Fitting a minibinder to a TRAM domain

A site made largely of β-strands poses a mixed chemical problem: nonpolar and aromatic side chains lie among charged groups, and a binder must cover the former without stranding the latter away from water or a partner. Here the site belongs to a TRAM domain-containing protein from Methanosarcinaceae, and the binder has 68 residues, with two helices joined by a loop. All structures and binding outcomes are computed, not measured.

Target sequence: MAEVNESDRFECVIVNVFDKGMWKGVVVEEVRSGGRVYFGRTKAEGFNYEPGDSLFIGIRPLAYPMEERTMEVILYDGDDNKLDWTYL

Starting design: MSEKEKRKRKAQEALLYLYLELMDVIEEENGFEDFPIDFKDPKFIKRYKKVKKKIQEGFNKLIKIINS

Predicted starting complex, target first:
């Protein structure tokens, strides 16, 4: 079993889902801190999540950092599939 | 878990929470609540880059720990 409480995954809850044409915007809230992340690259096709659903976020360094982008925050489903990402 | 792994996890958590605090402050100041206006908005982009640049050294230190 993956690390349940000290893994590199942080539980979040979907706060809002909104349309951007072919894509959905997703706002999630990280459970422990209440902090929010916006994801705007989520393809509308096949995205069946609603506000209140639990997902996960992770943060990792970029293999090839670019100017002003050295890390990414990643949205995962419960099976470790990458649903979306944003840079910092 | 090894001491090295514990340090990496702590740095990763610190980095995530620092990012979340930054986004919360920026969102409040620019009115980005449940419906961010647009991450392509020039005002948001300018503000985000400015704040991130000021704390980039701290981010880089945490990233080095994560990669160690």
């Amino acid at each position: 079993m993956a690390e349940v409480n000290e893994s590199d995954r942080f539980e979040c809850v979907i706060v809002n889902v909104f349309d951007k044409g072919m894509w959905k915007g997703v706002v999630v809230e990280e459970v422990r801190s209440g902090g929010r992340v916006y994801f705007g690259r989520t393809k509308a096709e096949g995205f069946n999540y609603e506000p209140g659903d639990s997902l996960f976020i992770g943060i990792r360094p970029l293999a090839y950092p670019m100017e002003e982008r050295t890390m990414e925050v990643i949205l995962y489903d419960g099976d470790d599939n990458k649903l979306d990402w944003t840079y910092l | 878990m090894s001491e090295k792994e514990k340090r990496k996890r702590k740095a990763q958590e610190a980095l995530l929470y620092l990012y979340l605090e930054l986004m919360d402050v920026i969102e409040e100041e620019n009115g980005f609540e449940d419906f961010p206006i647009d991450f392509k908005d020039p005002k948001f982009i300018k503000r985000y880059k400015k704040v991130k640049k000021k704390i980039q050294e701290g981010f880089n230190k945490l990233i080095k720990i994560i990669n160690s």

Each mutant is made from the best design so far, the incumbent, and compared with it. Mutations are always in the binder.

1. E13R/L20I changes Glu13 and Leu20 in the first helix of the starting design, which has no reliable pose from which to read contacts. Would you expect a stronger or weaker binder? Stronger, by prediction, and this mutant becomes the incumbent. Arg13 forms salt bridges with target Glu6 and Glu30 and lies against target Phe10 and Arg32, despite the latter's like charge. Ile20 rests on target Gly35 and Val37. Reversing a negative charge near acidic residues plausibly helps, but neither mutation can be credited separately.

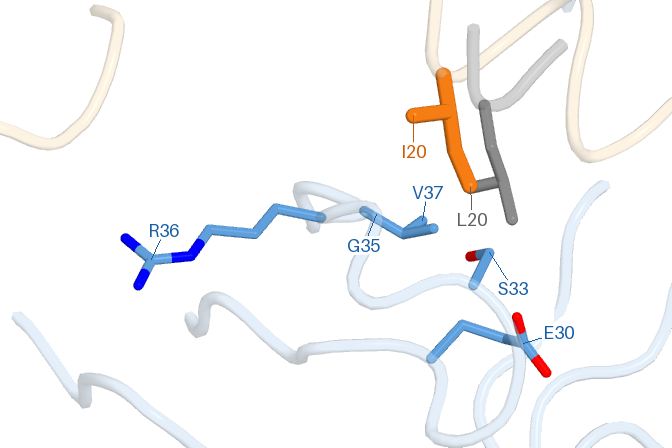
L20I beside target Glu30, Gly35 and Val37, with the old side chain gray, the new one orange and the target's residues blue. Dashes in these pictures mark polar contacts in a single prediction; the text follows the consensus of the predictions, so the two can differ.

2. I20Y/M23L alters the first helix where Ile20 meets target Gly35 and Val37, and Met23 meets target Tyr38. Does it improve or worsen predicted binding? It worsens it. Tyr20 keeps those neighbours and hydrogen-bonds to target Glu30, while Leu23 touches target Val37. Binder Tyr17 loses its own bond to that glutamate, so the tyrosines may compete, although the leucine could also be responsible.

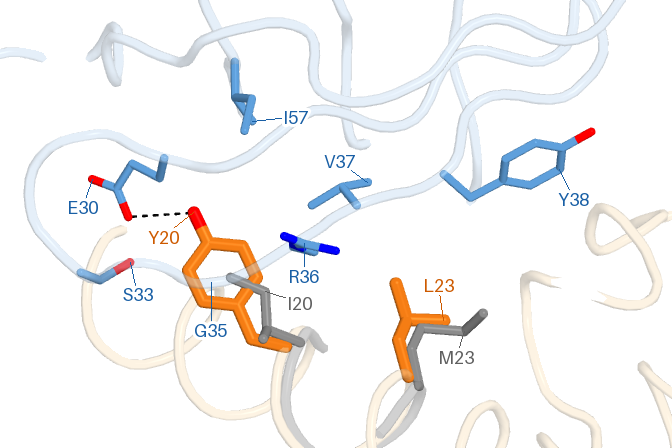
I20Y/M23L with target Glu30, Gly35, Val37 and Tyr38.

3. Lys52, in the binder's second helix, touches target Leu88 and hydrogen-bonds to the target backbone at Glu68 and Leu88. Is modelled binding preserved, improved or reduced following K52M? Reduced. Met52 finds no lasting partner, and binder Arg13 loses its salt bridge with target Glu30. A likely cause is that methionine has no counterpart to the amino group with which lysine engages backbone carbonyls.

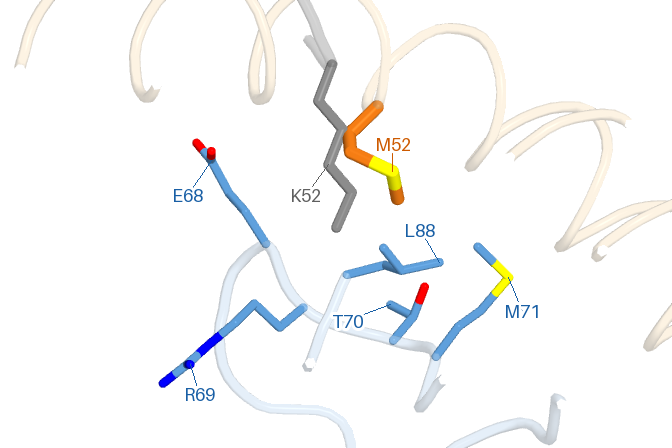
K52M with target Glu68, Thr70, Met71 and Leu88.

4. Gln12, in the binder's first helix, lies against target Ile59 and hydrogen-bonds to its backbone. If Q12A is made, is the predicted binder stronger or weaker? Neither; it is comparable, and the incumbent stays. Ala12 only grazes target Phe10 and Ile59. The lost bond may be worth little, or alanine's preference for helices may offset it.

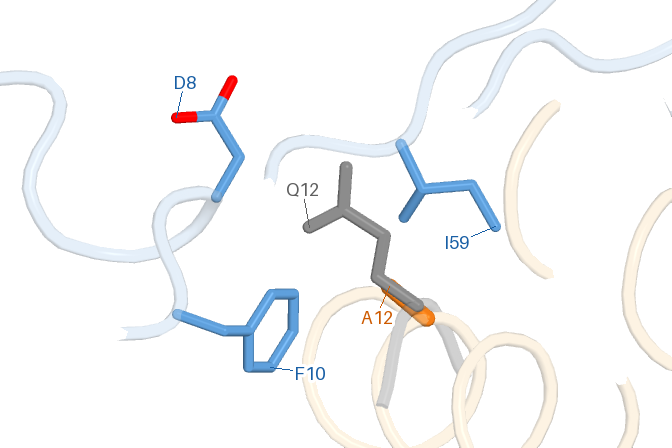
Q12A with target Asp8, Phe10 and Ile59.

5. Leu16, in the middle of the binder's first helix, sits on target Phe10 and Ile57. Can you tell whether L16P improves or worsens binding? The prediction is far worse, and the binder no longer settles into a credible pose. Proline lacks the amide hydrogen a helix needs, so it probably distorts this segment as well as removing nonpolar contact.

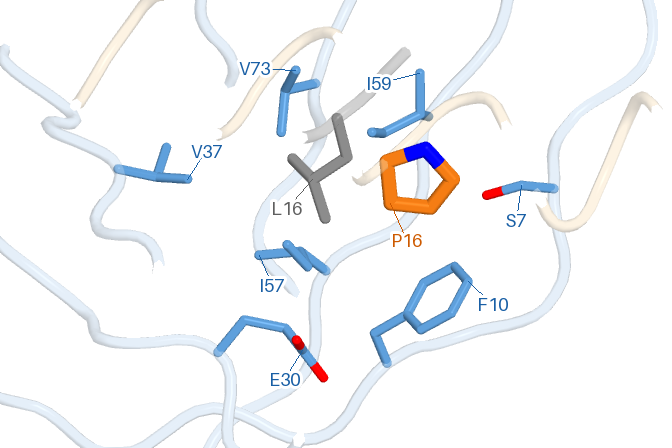
L16P with target Phe10, Val37, Ile57 and Ile59.

6. I37G removes a loop side chain that leans on target Tyr38. Is computed binding preserved, improved or reduced? Greatly improved, and this mutant is the new incumbent. Gly37 has no steady partner, but the pose shifts: binder Met23 reaches target Val37, and binder Glu33 hydrogen-bonds to target Asn16 and touches target Phe18. Glycine's flexibility may let the loop settle better, outweighing losses such as the salt bridge from binder Lys49 to target Glu68.

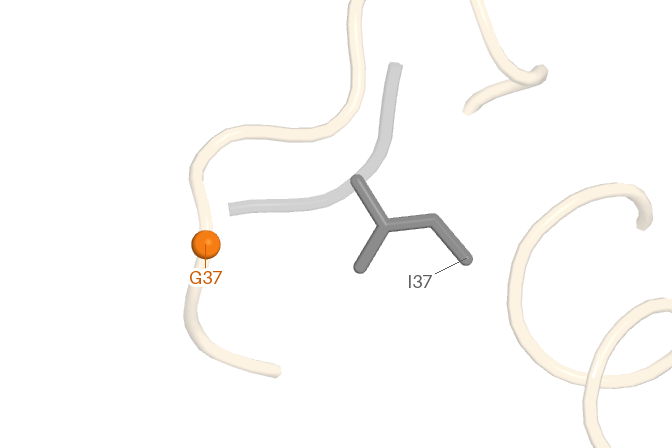
I37G, with the old binder laid onto the new pose and no target residue near enough to draw.

7. Asp34, in the binder's loop, forms a salt bridge with target Lys20. With D34Q, would you call the result stronger or weaker? Stronger in the model, so the mutation is carried forward. The salt bridge goes, and the backbone of Gln34 hydrogen-bonds to target Trp23. Exposed ion pairs are often worth little, and giving this one up may free the loop to align its main chain.

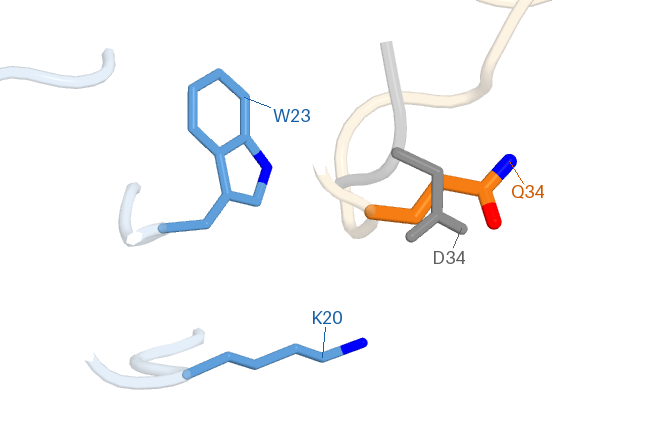
D34Q with target Lys20 and Trp23.

8. P36F/Q56K replaces loop residue Pro36, which rests on target Trp23, and second-helix Gln56, which has no regular target contact. Does the pair help or harm predicted binding? It harms it greatly. In a shifted pose, Phe36 meets target Tyr38, Phe39 and Gly40, while Lys56 remains unengaged. The backbone of binder Phe32 loses its hydrogen bond to target Trp23. This suggests a disturbed loop, though the pair cannot tell us which mutation is responsible.

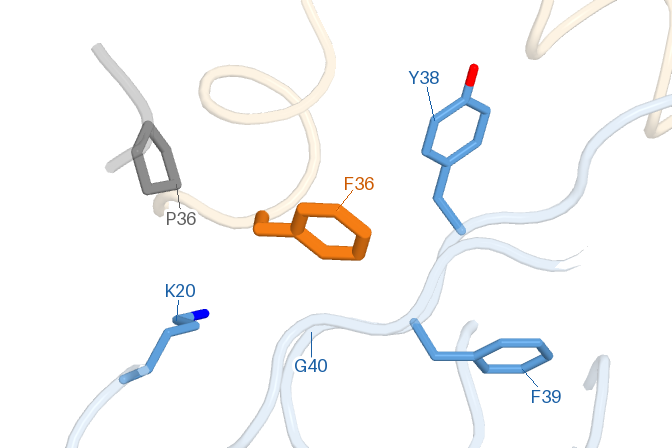
P36F with target Lys20, Tyr38, Phe39 and Gly40, the old binder laid onto the new pose.

9. Phe59, in the binder's second helix, covers target Pro61, Thr70 and Met71. After F59G, is binding expected to hold, rise or fall? To fall. Gly59 only brushes target Met71. The mutation probably leaves a nonpolar patch uncovered, and glycine may also loosen the helix.

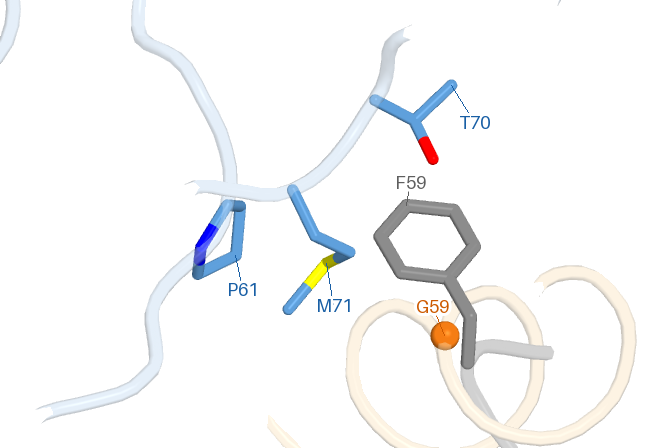
F59G with target Pro61, Thr70 and Met71.

10. If P36F is made alone, replacing the loop proline that lies on target Trp23, is the binder stronger or weaker? Much weaker, according to the prediction. The pose moves, Phe36 makes no stable contact, and binder Phe32 loses its backbone bond to target Trp23 and its contact with target Val27. Proline's rigid ring may hold the loop in a shape that suits this surface.

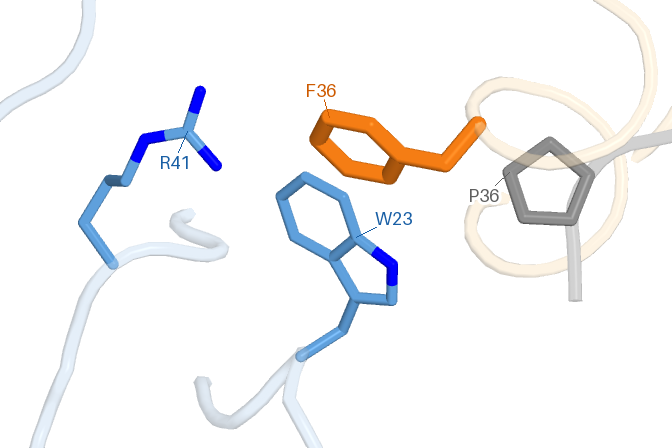
P36F with target Trp23 and Arg41.

11. R9T/P36A changes first-helix Arg9, which touches target Ser7, and Pro36, which touches target Trp23. Does it improve or worsen modelled binding? It worsens it sharply. Thr9 meets target Glu6 and Ser7, but Ala36 has no steady contact, and in the altered pose the loop loses hydrogen bonds to target Asn16, Lys20 and Trp23. That fits a shaping role for proline, although Thr9 may share the blame.

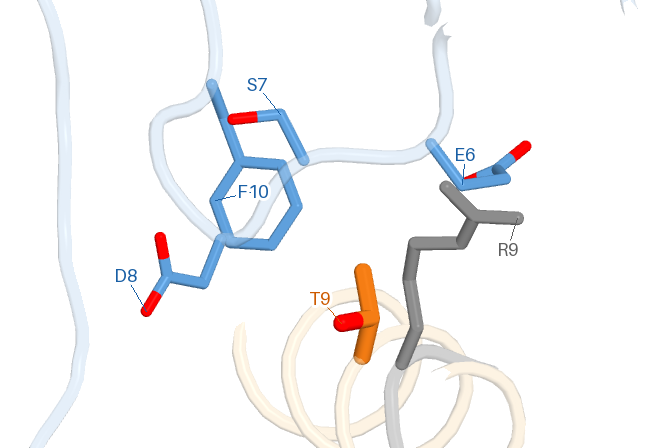
R9T with target Glu6, Ser7, Asp8 and Phe10.

12. P36F/F59V replaces the proline on target Trp23 and the phenylalanine on target Pro61, Thr70 and Met71. Is predicted binding preserved, improved or reduced? Reduced. Val59 keeps the same partners, and Phe36 touches target Trp23, Tyr38 and Gly40, yet binder Phe32 again loses its backbone bond. The setback is smaller than with P36F alone, a difference the contacts do not clearly explain.

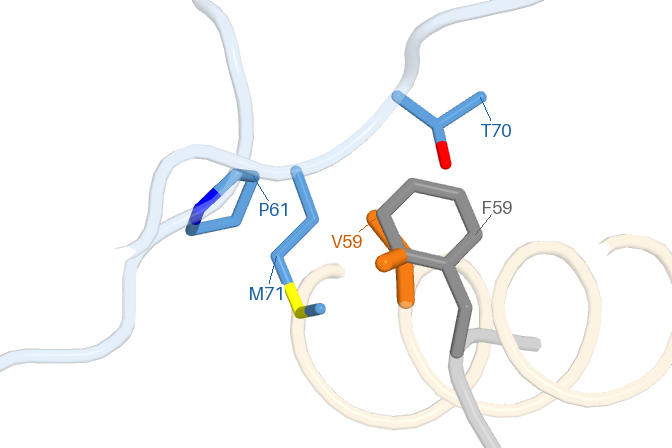
F59V with target Pro61, Thr70 and Met71.

13. Binder Met23 now rests on target Val37, and binder Pro36 on target Trp23. Would M23L/P36F give a stronger or weaker binder? A far weaker one, as computed. Leu23 touches target Val37 and Tyr38, Phe36 finds no lasting partner, and the pose shifts. The loop gives up contacts with target Asn16, Trp23 and Val27. Since P36F is so costly alone, this mutant says little about the leucine.

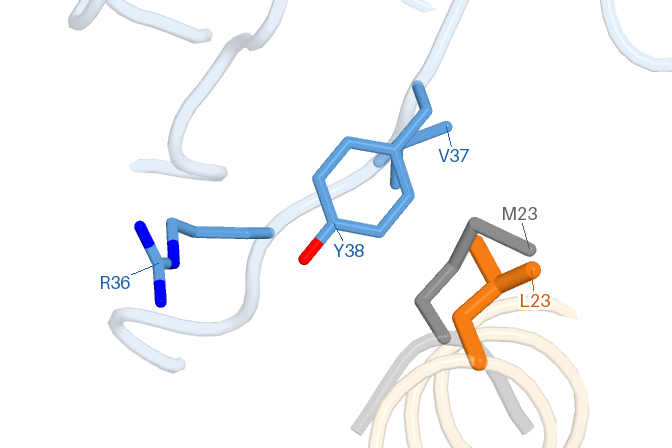
M23L with target Arg36, Val37 and Tyr38.

14. Does M23L by itself, replacing the methionine on target Val37, improve or worsen binding? It is predicted to worsen it greatly. Leu23 meets target Tyr38 instead, and the pose changes: binder Tyr19 leaves target Val37, and binder Phe32 loses its hold on target Trp23 and Val27. Though similarly nonpolar, branched leucine may not fit where slender, flexible methionine does.

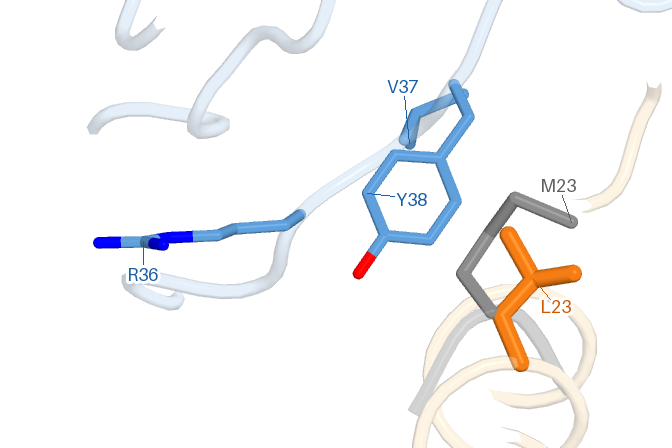
M23L beside target Arg36, Val37 and Tyr38.

15. In the present incumbent, Gln12 touches target Asp8 and Phe10 and hydrogen-bonds to the backbone of target Ile59. Following Q12T, is computed binding preserved, improved or reduced? Reduced. Thr12 touches target Ser7, Asp8 and Phe10 but lacks the bond. Alanine also lacks it and is neutral in an earlier incumbent, so the poor fit of β-branched threonine in a helix may matter more.

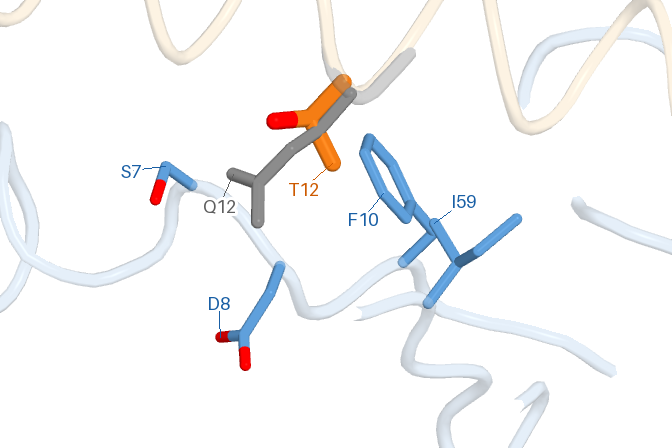
Q12T with target Ser7, Asp8, Phe10 and Ile59.

16. F59W enlarges the ring that covers target Pro61, Thr70 and Met71. Would you predict a stronger or weaker binder? The model says weaker. Trp59 stays on target Pro61 and Thr70 and hydrogen-bonds to the latter's backbone, but leaves target Met71. Binder Glu33 also loses its backbone bond to target Lys20. The patch seems to reward a matching shape over added bulk.

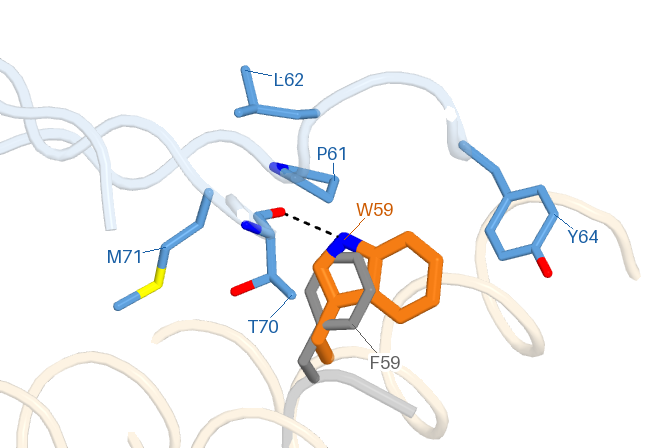
F59W with target Pro61, Tyr64, Thr70 and Met71.

17. Glu27, late in the binder's first helix, makes only glancing contact with target Arg36. Can you tell whether E27H improves or worsens predicted binding? It worsens it by a wide margin. His27 lies against target Tyr38, while binder Met23 leaves target Val37 and the loop loses hydrogen bonds to target Asn16 and Trp23. The new ring may displace more useful interactions nearby.

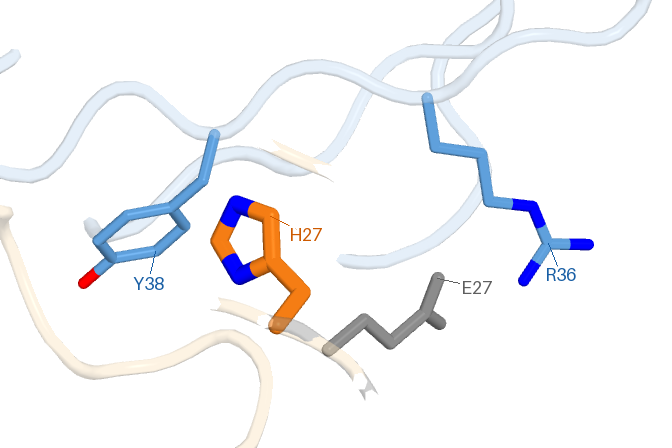
E27H with target Arg36 and Tyr38.

18. R9T alone shortens the first-helix side chain that touches target Ser7. Is modelled binding preserved, improved or reduced? Reduced. Thr9 touches target Phe10 instead. Losing a positive charge near an acidic stretch of the target, or weakening the helix, could explain this. The decline is milder than with R9T/P36A, which suggests that P36A carries its own cost.

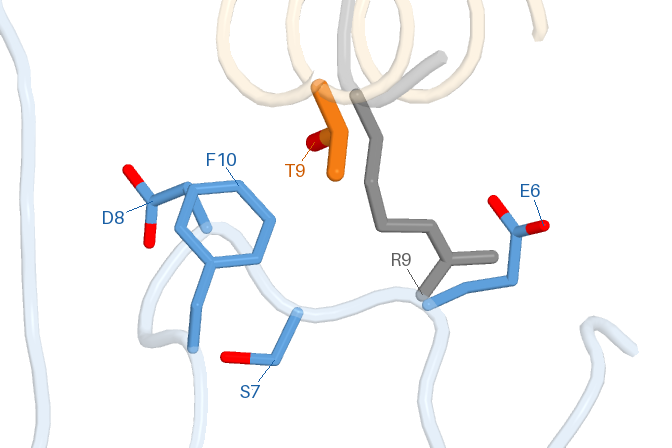
R9T beside target Glu6, Ser7, Asp8 and Phe10.

The best design overall is mutant 7, which carries E13R/L20I/D34Q/I37G. It is predicted to bind far better than the starting design, with a confidently modelled interface.

Final sequence: MSEKEKRKRKAQRALLYLYIELMDVIEEENGFEQFPGDFKDPKFIKRYKKVKKKIQEGFNKLIKIINS

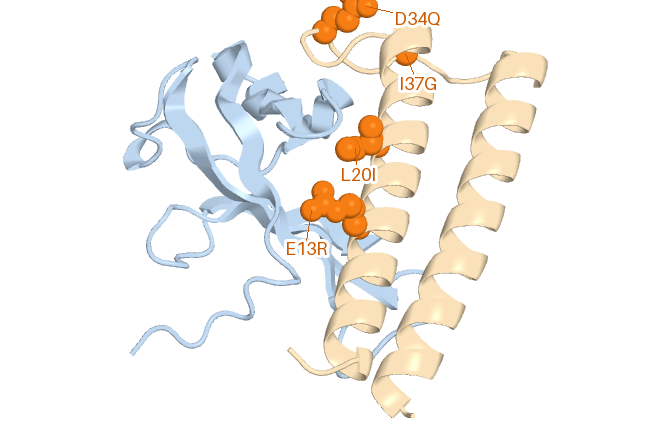
The whole final complex, with the target pale blue, the binder pale orange and the side chains that differ from the start as orange spheres.

The predictions favor a first helix with a nonpolar face: binder Leu15, Leu16, Tyr19, Ile20 and Met23 cover a target surface that includes Phe10, Val37, Ile57 and Ile59. Position 23 prefers methionine to leucine, and proline at 16 is to be avoided. At the polar rim, the favored design has Arg9 against target Ser7, with binder Arg13 and Tyr17 engaging target Glu30, although Arg13 and Ile20 are supported only as a pair. Threonine at 9 or 12 and histidine at 27 are disfavored.

In the binder's loop, the predictions favor glutamine at 34, proline at 36 and glycine at 37, a combination that appears to present the backbone to target Lys20 and Trp23. Mutants that gain contact with target Tyr38 while losing those backbone bonds fare poorly.

In the second helix, they favor lysine over methionine at 52, and phenylalanine over glycine or tryptophan at 59, where the ring joins binder Leu62, Ile63 and Ile66 around target Pro61. Overall, the modelled target prefers closely fitting nonpolar side chains on intact helices, with a loop shaped to hydrogen-bond through its backbone.